# Side-chain swaps in a nanobody against a DUF465 protein

The target is a DUF465 domain-containing protein from Alphaproteobacteria.

Target sequence: MSDDDQHTPEYDEEKEREILVRELKDLRVEHRHLDLEITALRETGALDMINIARMKKLKLRLKDKITKLNSNLTPDIIA

Starting nanobody, numbered sequentially along the chain: QVQLVESGGGLVRTGGSLRLSCAASGSIGSPKWFKWYRQAPGLQREWIATILSLGDTDYASSVEGRFTGSRENEETVYLYLNNLEPEDTAVYYCEVVILRTRQSYWGQGTQVTVSS

Folding the sequences together gives this model.
Amino acid sequence: MSDDDQHTPEYDEEKEREILVRELKDLRVEHRHLDLEITALRETGALDMINIARMKKLKLRLKDKITKLNSNLTPDIIA
Amino acid sequence: QVQLVESGGGLVRTGGSLRLSCAASGSIGSPKWFKWYRQAPGLQREWIATILSLGDTDYASSVEGRFTGSRENEETVYLYLNNLEPEDTAVYYCEVVILRTRQSYWGQGTQVTVSS
């Protein structure tokens, strides 16, 4: 809140929320796509286990980002 | 219309380094992944790296530790090639994958030549 003597910043809060919602939606799409690639690699056999482990690490990092953004949108939903 | 332009290739001595870039023109949607490939004469195109939308990067074992991917912004990525060897000589290609539509776009490639 840089200035509250002219008008309320309600639209600014709504726009910031819309940006976070869009980012969250995009991260969920990416996380799901990574799930599909991991599933496809498992079906090709054990030769891809190193790639699967790396993709699982990427998936965990995406999950952490999703959790942080979701917490910012709804900070007291879950403990 | 989407255009991908790779650049940064060239001639370099063994042990040298190059920075490749891949830039998408126009707004092509999000989220998107950038993938790097290379193709030496007479060989099949080889996947070498995938750069996720927030910059996390996965590498083929043949280049891990020597190559580093990074994301400048939503439309531009880099691939840093370090400790280059003659077997790294190839045309390097960039692909962008738009995850929501599953559409793929390819660049024309940039030549990397590593001399002894």

All structures and changes in binding here come from computation, not measurement.

## Design 1: S53->P

The binder is changed by S53->P in CDR2, where serine hydrogen-bonds to target E30 through both backbone and side chain. What follows for predicted binding is a large impairment.

The variant cannot be placed reliably on the target. Proline has neither a hydroxyl nor a backbone NH, so it probably forfeits both bonds.

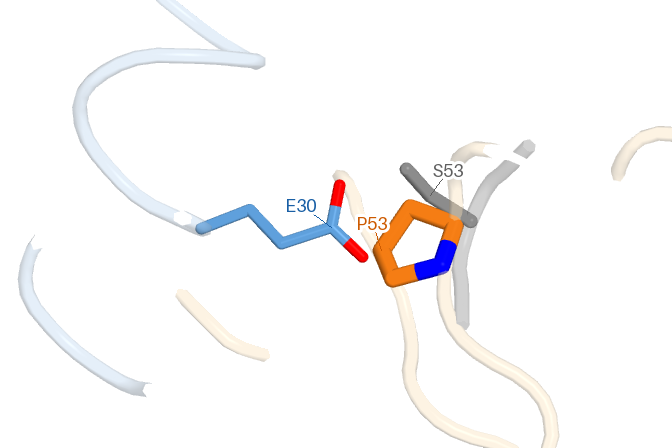
S53->P overlaid on the parent's pose near target E30, with the old side chain gray, the new one orange and target residues blue. Here and below, any dashes link polar atoms that lie close in one sampled model; a bond that most other predictions lack is treated as absent in the text.

## Design 2: L99->K

Binder L99, in CDR3, rests against target E30 and H33. The predicted affinity with L99->K is compromised.

No dependable pose emerges. Lysine might be expected to pair with E30, but a compact nonpolar side chain seems to suit this spot better than a long, charged one.

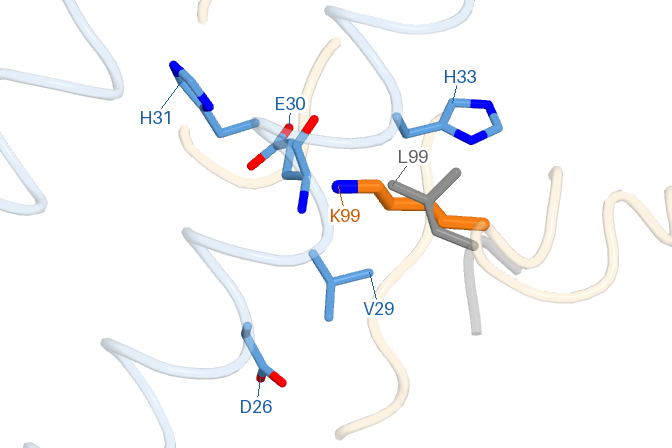
L99->K overlaid on the parent's pose, with target D26, V29, E30, H31 and H33.

## Design 3: L52->W

Binder L52, in CDR2, makes nonpolar contact with target L58 and L62. Carrying L52->W, the binder is predicted to be greatly impaired relative to the parent sequence.

Its position on the target becomes uncertain. Tryptophan is also hydrophobic, so the difficulty may be its shape within this particular arrangement of CDR2.

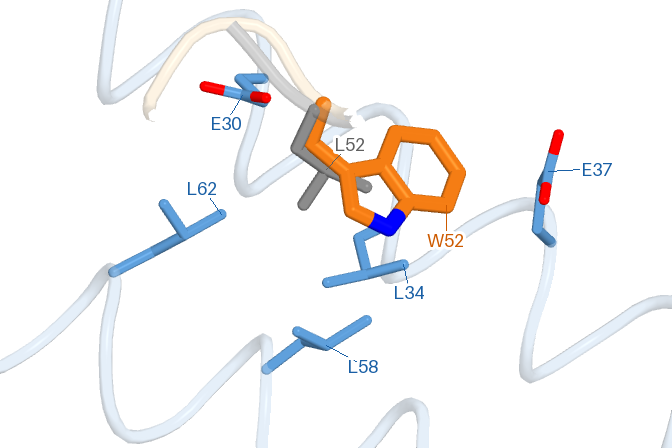
L52->W overlaid on the parent's pose, with target E30, L34, E37, L58 and L62.

## Design 4: Y59->L

The backbone of binder Y59, in CDR2, hydrogen-bonds to target R54. In the Y59->L variant, predicted recognition of the target is essentially intact.

The leucine makes no consistent contact, while binder L54 picks up target E23. Neither the ring nor that bond appears essential, and the parent sequence stays.

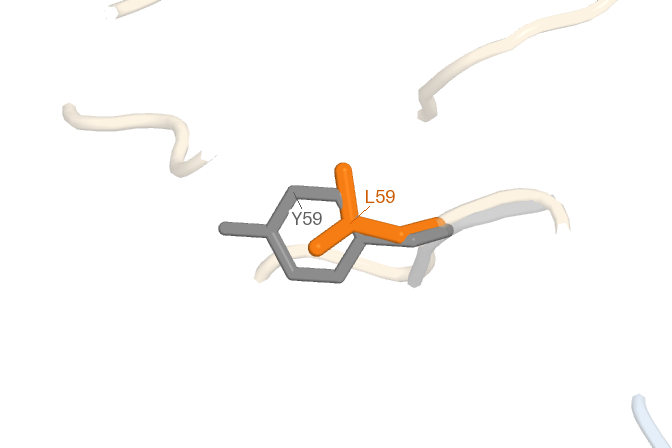
Y59->L with the old binder overlaid on the new pose, where no target residue is near enough to draw.

## Design 5: D58->N

Binder D58, in CDR2, lies against target R54 and L58. As a variant of the parent sequence, D58->N is predicted to be about equally effective.

The asparagine only grazes target N51, R54, M55 and L58, and binder L54 leaves target L27. Since asparagine keeps the size but drops the charge, that charge probably adds little, even beside an arginine. The swap is not kept.

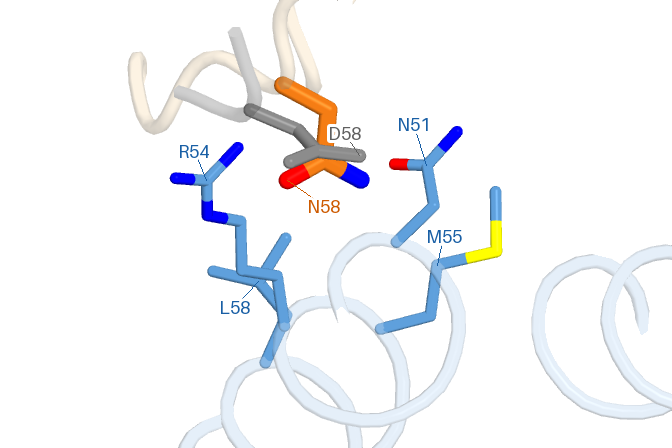
D58->N beside target N51, R54, M55 and L58.

## Design 6: L54->A

Binder L54, in CDR2, touches target L27. Carrying L54->A, the binder forms a predicted interaction that roughly matches that of the parent sequence.

The pose changes, however, and the alanine's backbone hydrogen-bonds to target E37. This tie compares two different arrangements, so it says little about what leucine contributes. The parent sequence stays.

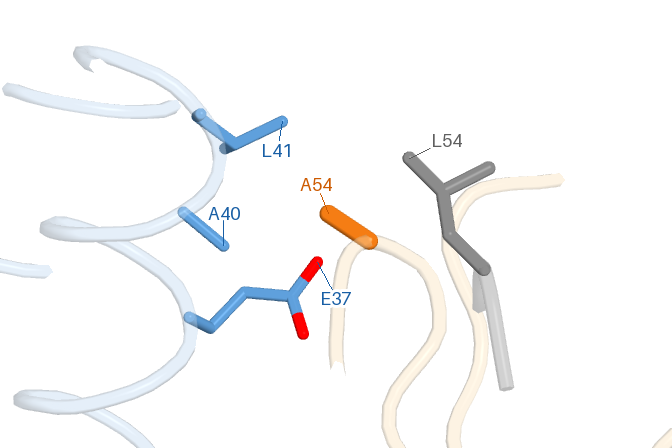
L54->A with the old binder overlaid on the new pose, near target E37, A40 and L41.

## Design 7: L52->F

The binder is changed by L52->F, replacing the leucine that meets target L58 and L62. The predicted consequence for binding is a large impairment.

As with tryptophan, no trustworthy pose is found. Hydrophobicity alone seems insufficient here, and these rings may fit poorly with the loop as it stands.

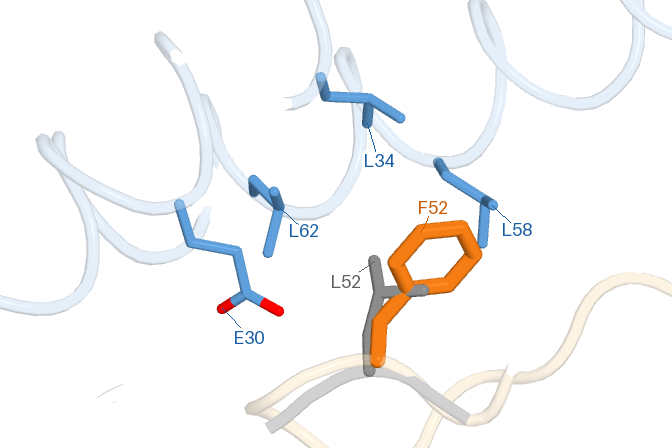
L52->F overlaid on the parent's pose, with target E30, L34, L58 and L62.

## Design 8: D58->L

This swap puts leucine in place of the binder aspartate lying against target R54 and L58. The predicted affinity with D58->L is improved.

The leucine nestles against target R54 and M55, and the backbone of binder Y59 bonds to target N51. Binder L52 loses its hold on target L58, binder L54 leaves target L27, and binder D56 loses its salt bridge to target K65.

Removing the charge with asparagine changes little, so the gain probably comes from nonpolar contact with methionine and the hydrocarbon stem of arginine. This design becomes the parent sequence.

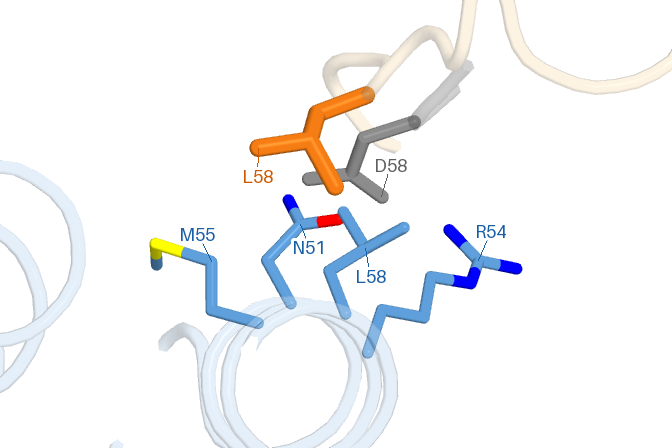
D58->L beside target N51, R54, M55 and L58.

## Design 9: L52->Y

Binder L52 now only brushes target E30, L34 and L58. Carrying L52->Y, the binder is improved in predicted binding over the parent sequence.

The tyrosine settles against target L34 and L58. Binder S30 gains a hydrogen bond to target D26, and binder L54 reaches target L58 and R61, though binder K35 loses its salt bridge to target E37.

Why does this ring help when the other two hurt? D58->L may have opened room for it, or its hydroxyl may matter. The other rings were tested only alongside binder D58, so these explanations cannot be separated. The new parent sequence carries D58->L and L52->Y.

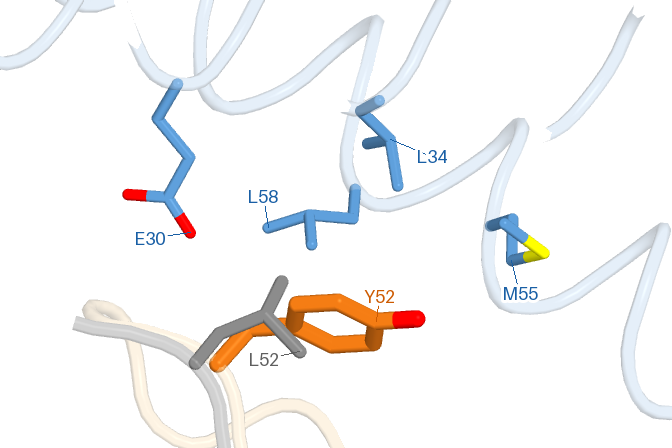
L52->Y beside target E30, L34, M55 and L58.

## Design 10: R102->N

Binder R102, in CDR3, makes only glancing contact with target H33. In the R102->N variant, predicted recognition is about the same.

Asparagine is just as marginal, suggesting a position at the rim of the interface. Binder Y52 gains a hydrogen bond to target E37 without evident benefit, and the swap is not kept.

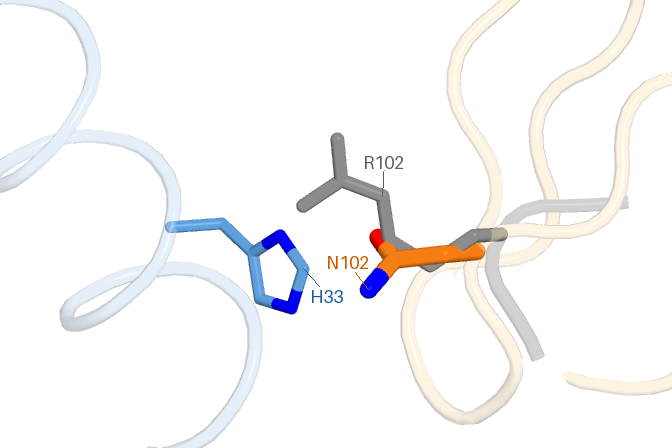
R102->N beside target H33.

## Design 11: L99->K

In the current parent sequence, binder L99 lies against target E30 and H33, and its backbone hydrogen-bonds to H33. The L99->K variant is predicted to be a weaker binder.

The pose shifts, leaving lysine skimming target N72, L73 and T74. With a loss in both backgrounds, the charged side chain seems poorly suited to the surface around H33.

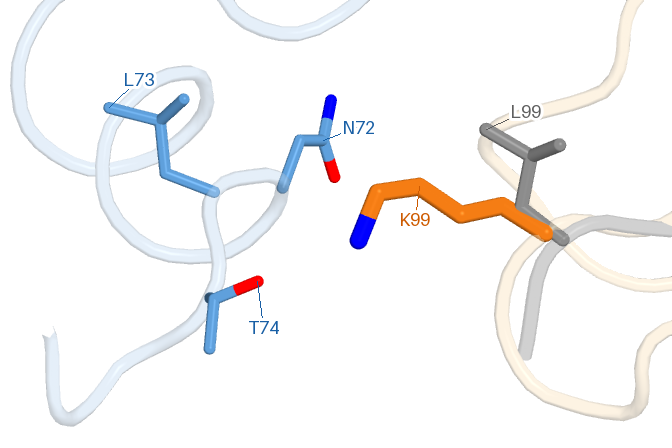
L99->K with the old binder overlaid on the new pose, near target N72, L73 and T74.

## Design 12: L54->K

Binder L54 now sits against target L58, R61, L62 and K65. Carrying L54->K, the binder forms a predicted interaction weaker than that of the parent sequence.

The lysine finds no lasting partner. Binder K35 regains target E37, but binder W33 loses it, and binder S30 loses its bond to target D26. Lysine is probably repelled by target R61 and K65, and is a poor companion for the two leucines.

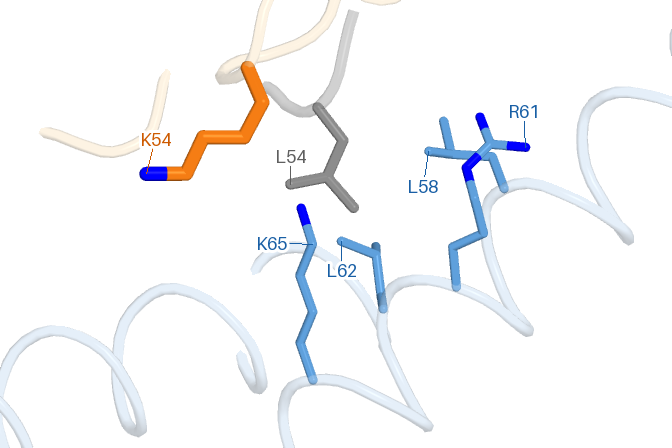
L54->K beside target L58, R61, L62 and K65.

## Design 13: P31->K

The binder is changed by P31->K in CDR1, where proline rests on target D26 and V29. The predicted result is impaired binding.

Lysine still touches target D26 and forms a salt bridge with target E23, while binder K35 regains target E37. Against this, binder S30 loses target D26, binder L58 loses target R54, and binder positions 31 and 100 both lose target V29. The new charge pairs apparently do not repay the lost fit, which proline's rigidity may support.

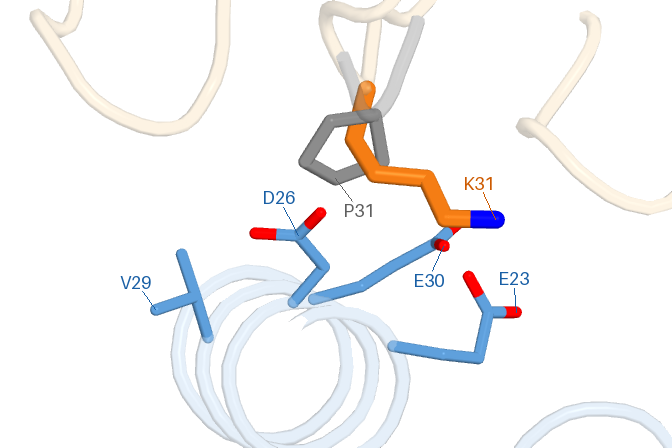
P31->K beside target E23, D26, V29 and E30.

## Design 14: L99->P

Here proline replaces the binder leucine that touches target E30 and H33 and bonds to H33 through its backbone. The predicted affinity with L99->P is essentially unaltered.

Proline keeps only the packing against H33, and binder R100 comes up against the like-charged target K25. A compact, uncharged side chain may be enough at position 99, even without the backbone bond. The parent sequence stays.

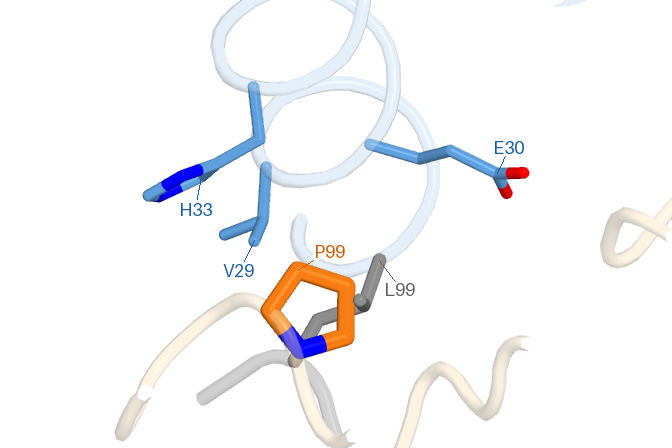
L99->P beside target V29, E30 and H33.

## Design 15: Y59->Q

Binder Y59 now hydrogen-bonds through its backbone to target N51. Carrying Y59->Q, the binder is about unchanged in predicted binding.

Glutamine keeps that bond, which needs no particular side chain. Binder P31 gains contact with target E30, and binder L54 loses target L58. The tyrosine ring again seems dispensable, but the swap is not kept.

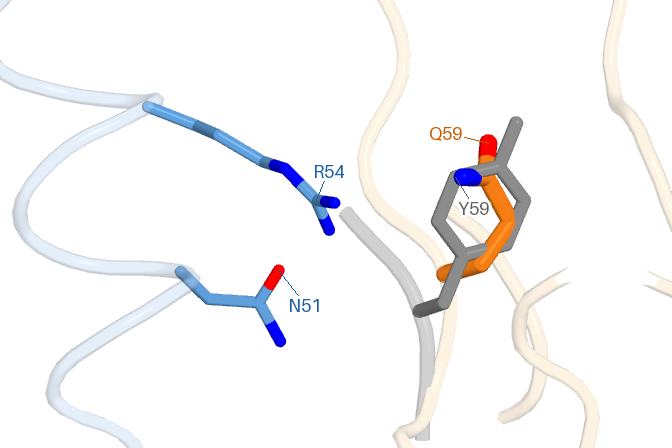
Y59->Q beside target N51 and R54.

## Design 16: D56->L

Binder D56, in CDR2, touches target L58 and forms a salt bridge with target R61. In the D56->L variant, predicted recognition is far poorer.

Leucine still meets target L58 but cannot form the bridge. Binder L54 also loses target L58 and R61, while binder P31 gains target E30. The same swap helps at binder position 58, where aspartate has no salt bridge. Here the charge pair probably anchors the loop.

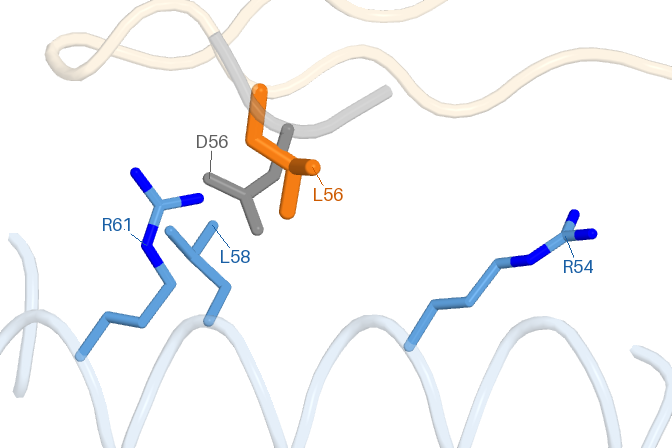
D56->L beside target R54, L58 and R61.

## Design 17: S30->H

Binder S30, in CDR1, hydrogen-bonds to target D26. As a variant of the parent sequence, S30->H is predicted to be about equally effective.

Histidine keeps the bond and leans against target R22 and D26. However, binder E74 approaches the like-charged target D26, and binder W33 loses target E37. These changes may cancel, and the swap is not kept.

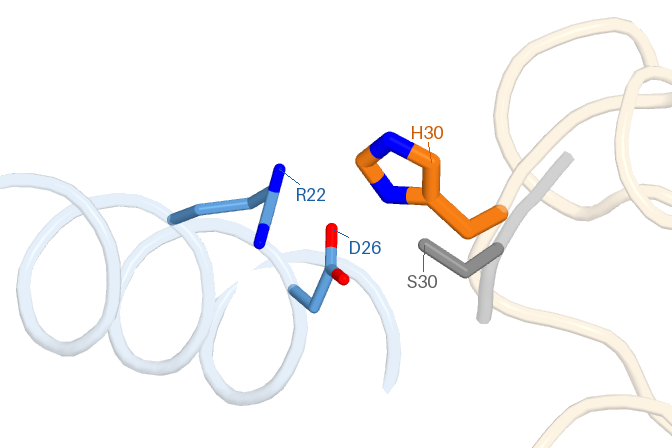
S30->H beside target R22 and D26.

## What this target wants

The best sequence overall is design 9, carrying D58->L and L52->Y. It is predicted to bind far better than the starting nanobody, with moderate confidence in the modelled interface.

Final sequence: QVQLVESGGGLVRTGGSLRLSCAASGSIGSPKWFKWYRQAPGLQREWIATIYSLGDTLYASSVEGRFTGSRENEETVYLYLNNLEPEDTAVYYCEVVILRTRQSYWGQGTQVTVSS

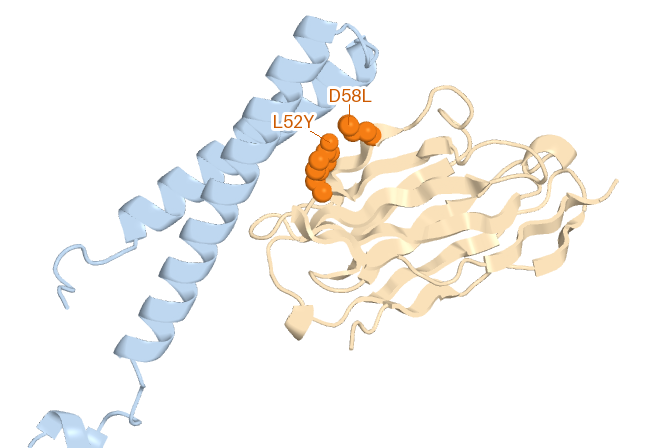
The final complex, with the target pale blue, the binder pale orange and side chains that differ from the start as orange spheres.

The predictions favor a CDR2 that combines nonpolar contact with precise polar anchors. Binder L58 covers target N51, R54 and M55, and with it in place, binder Y52 fits against target L34 and L58. Binder L54 lies along target L58, R61, L62 and K65. The apparent anchors are binder S53, hydrogen-bonded to target E30, and binder D56, paired with target R61.

In the other loops, the predictions favor binder P31 against target D26 and V29, and a compact, uncharged residue at binder position 99 against target H33. Binder positions 30, 59 and 102 tolerate the swaps tried. Binder W33 bonds to target E30, binder R100 pairs with target D26, and binder framework residue E64 pairs with target R54, but their importance is untested.

The predictions argue against proline at binder position 53, leucine at 56, and lysine at 31, 54 or 99, even where an acidic partner is nearby. They also disfavor tryptophan or phenylalanine at binder position 52, at least while binder position 58 remains aspartate.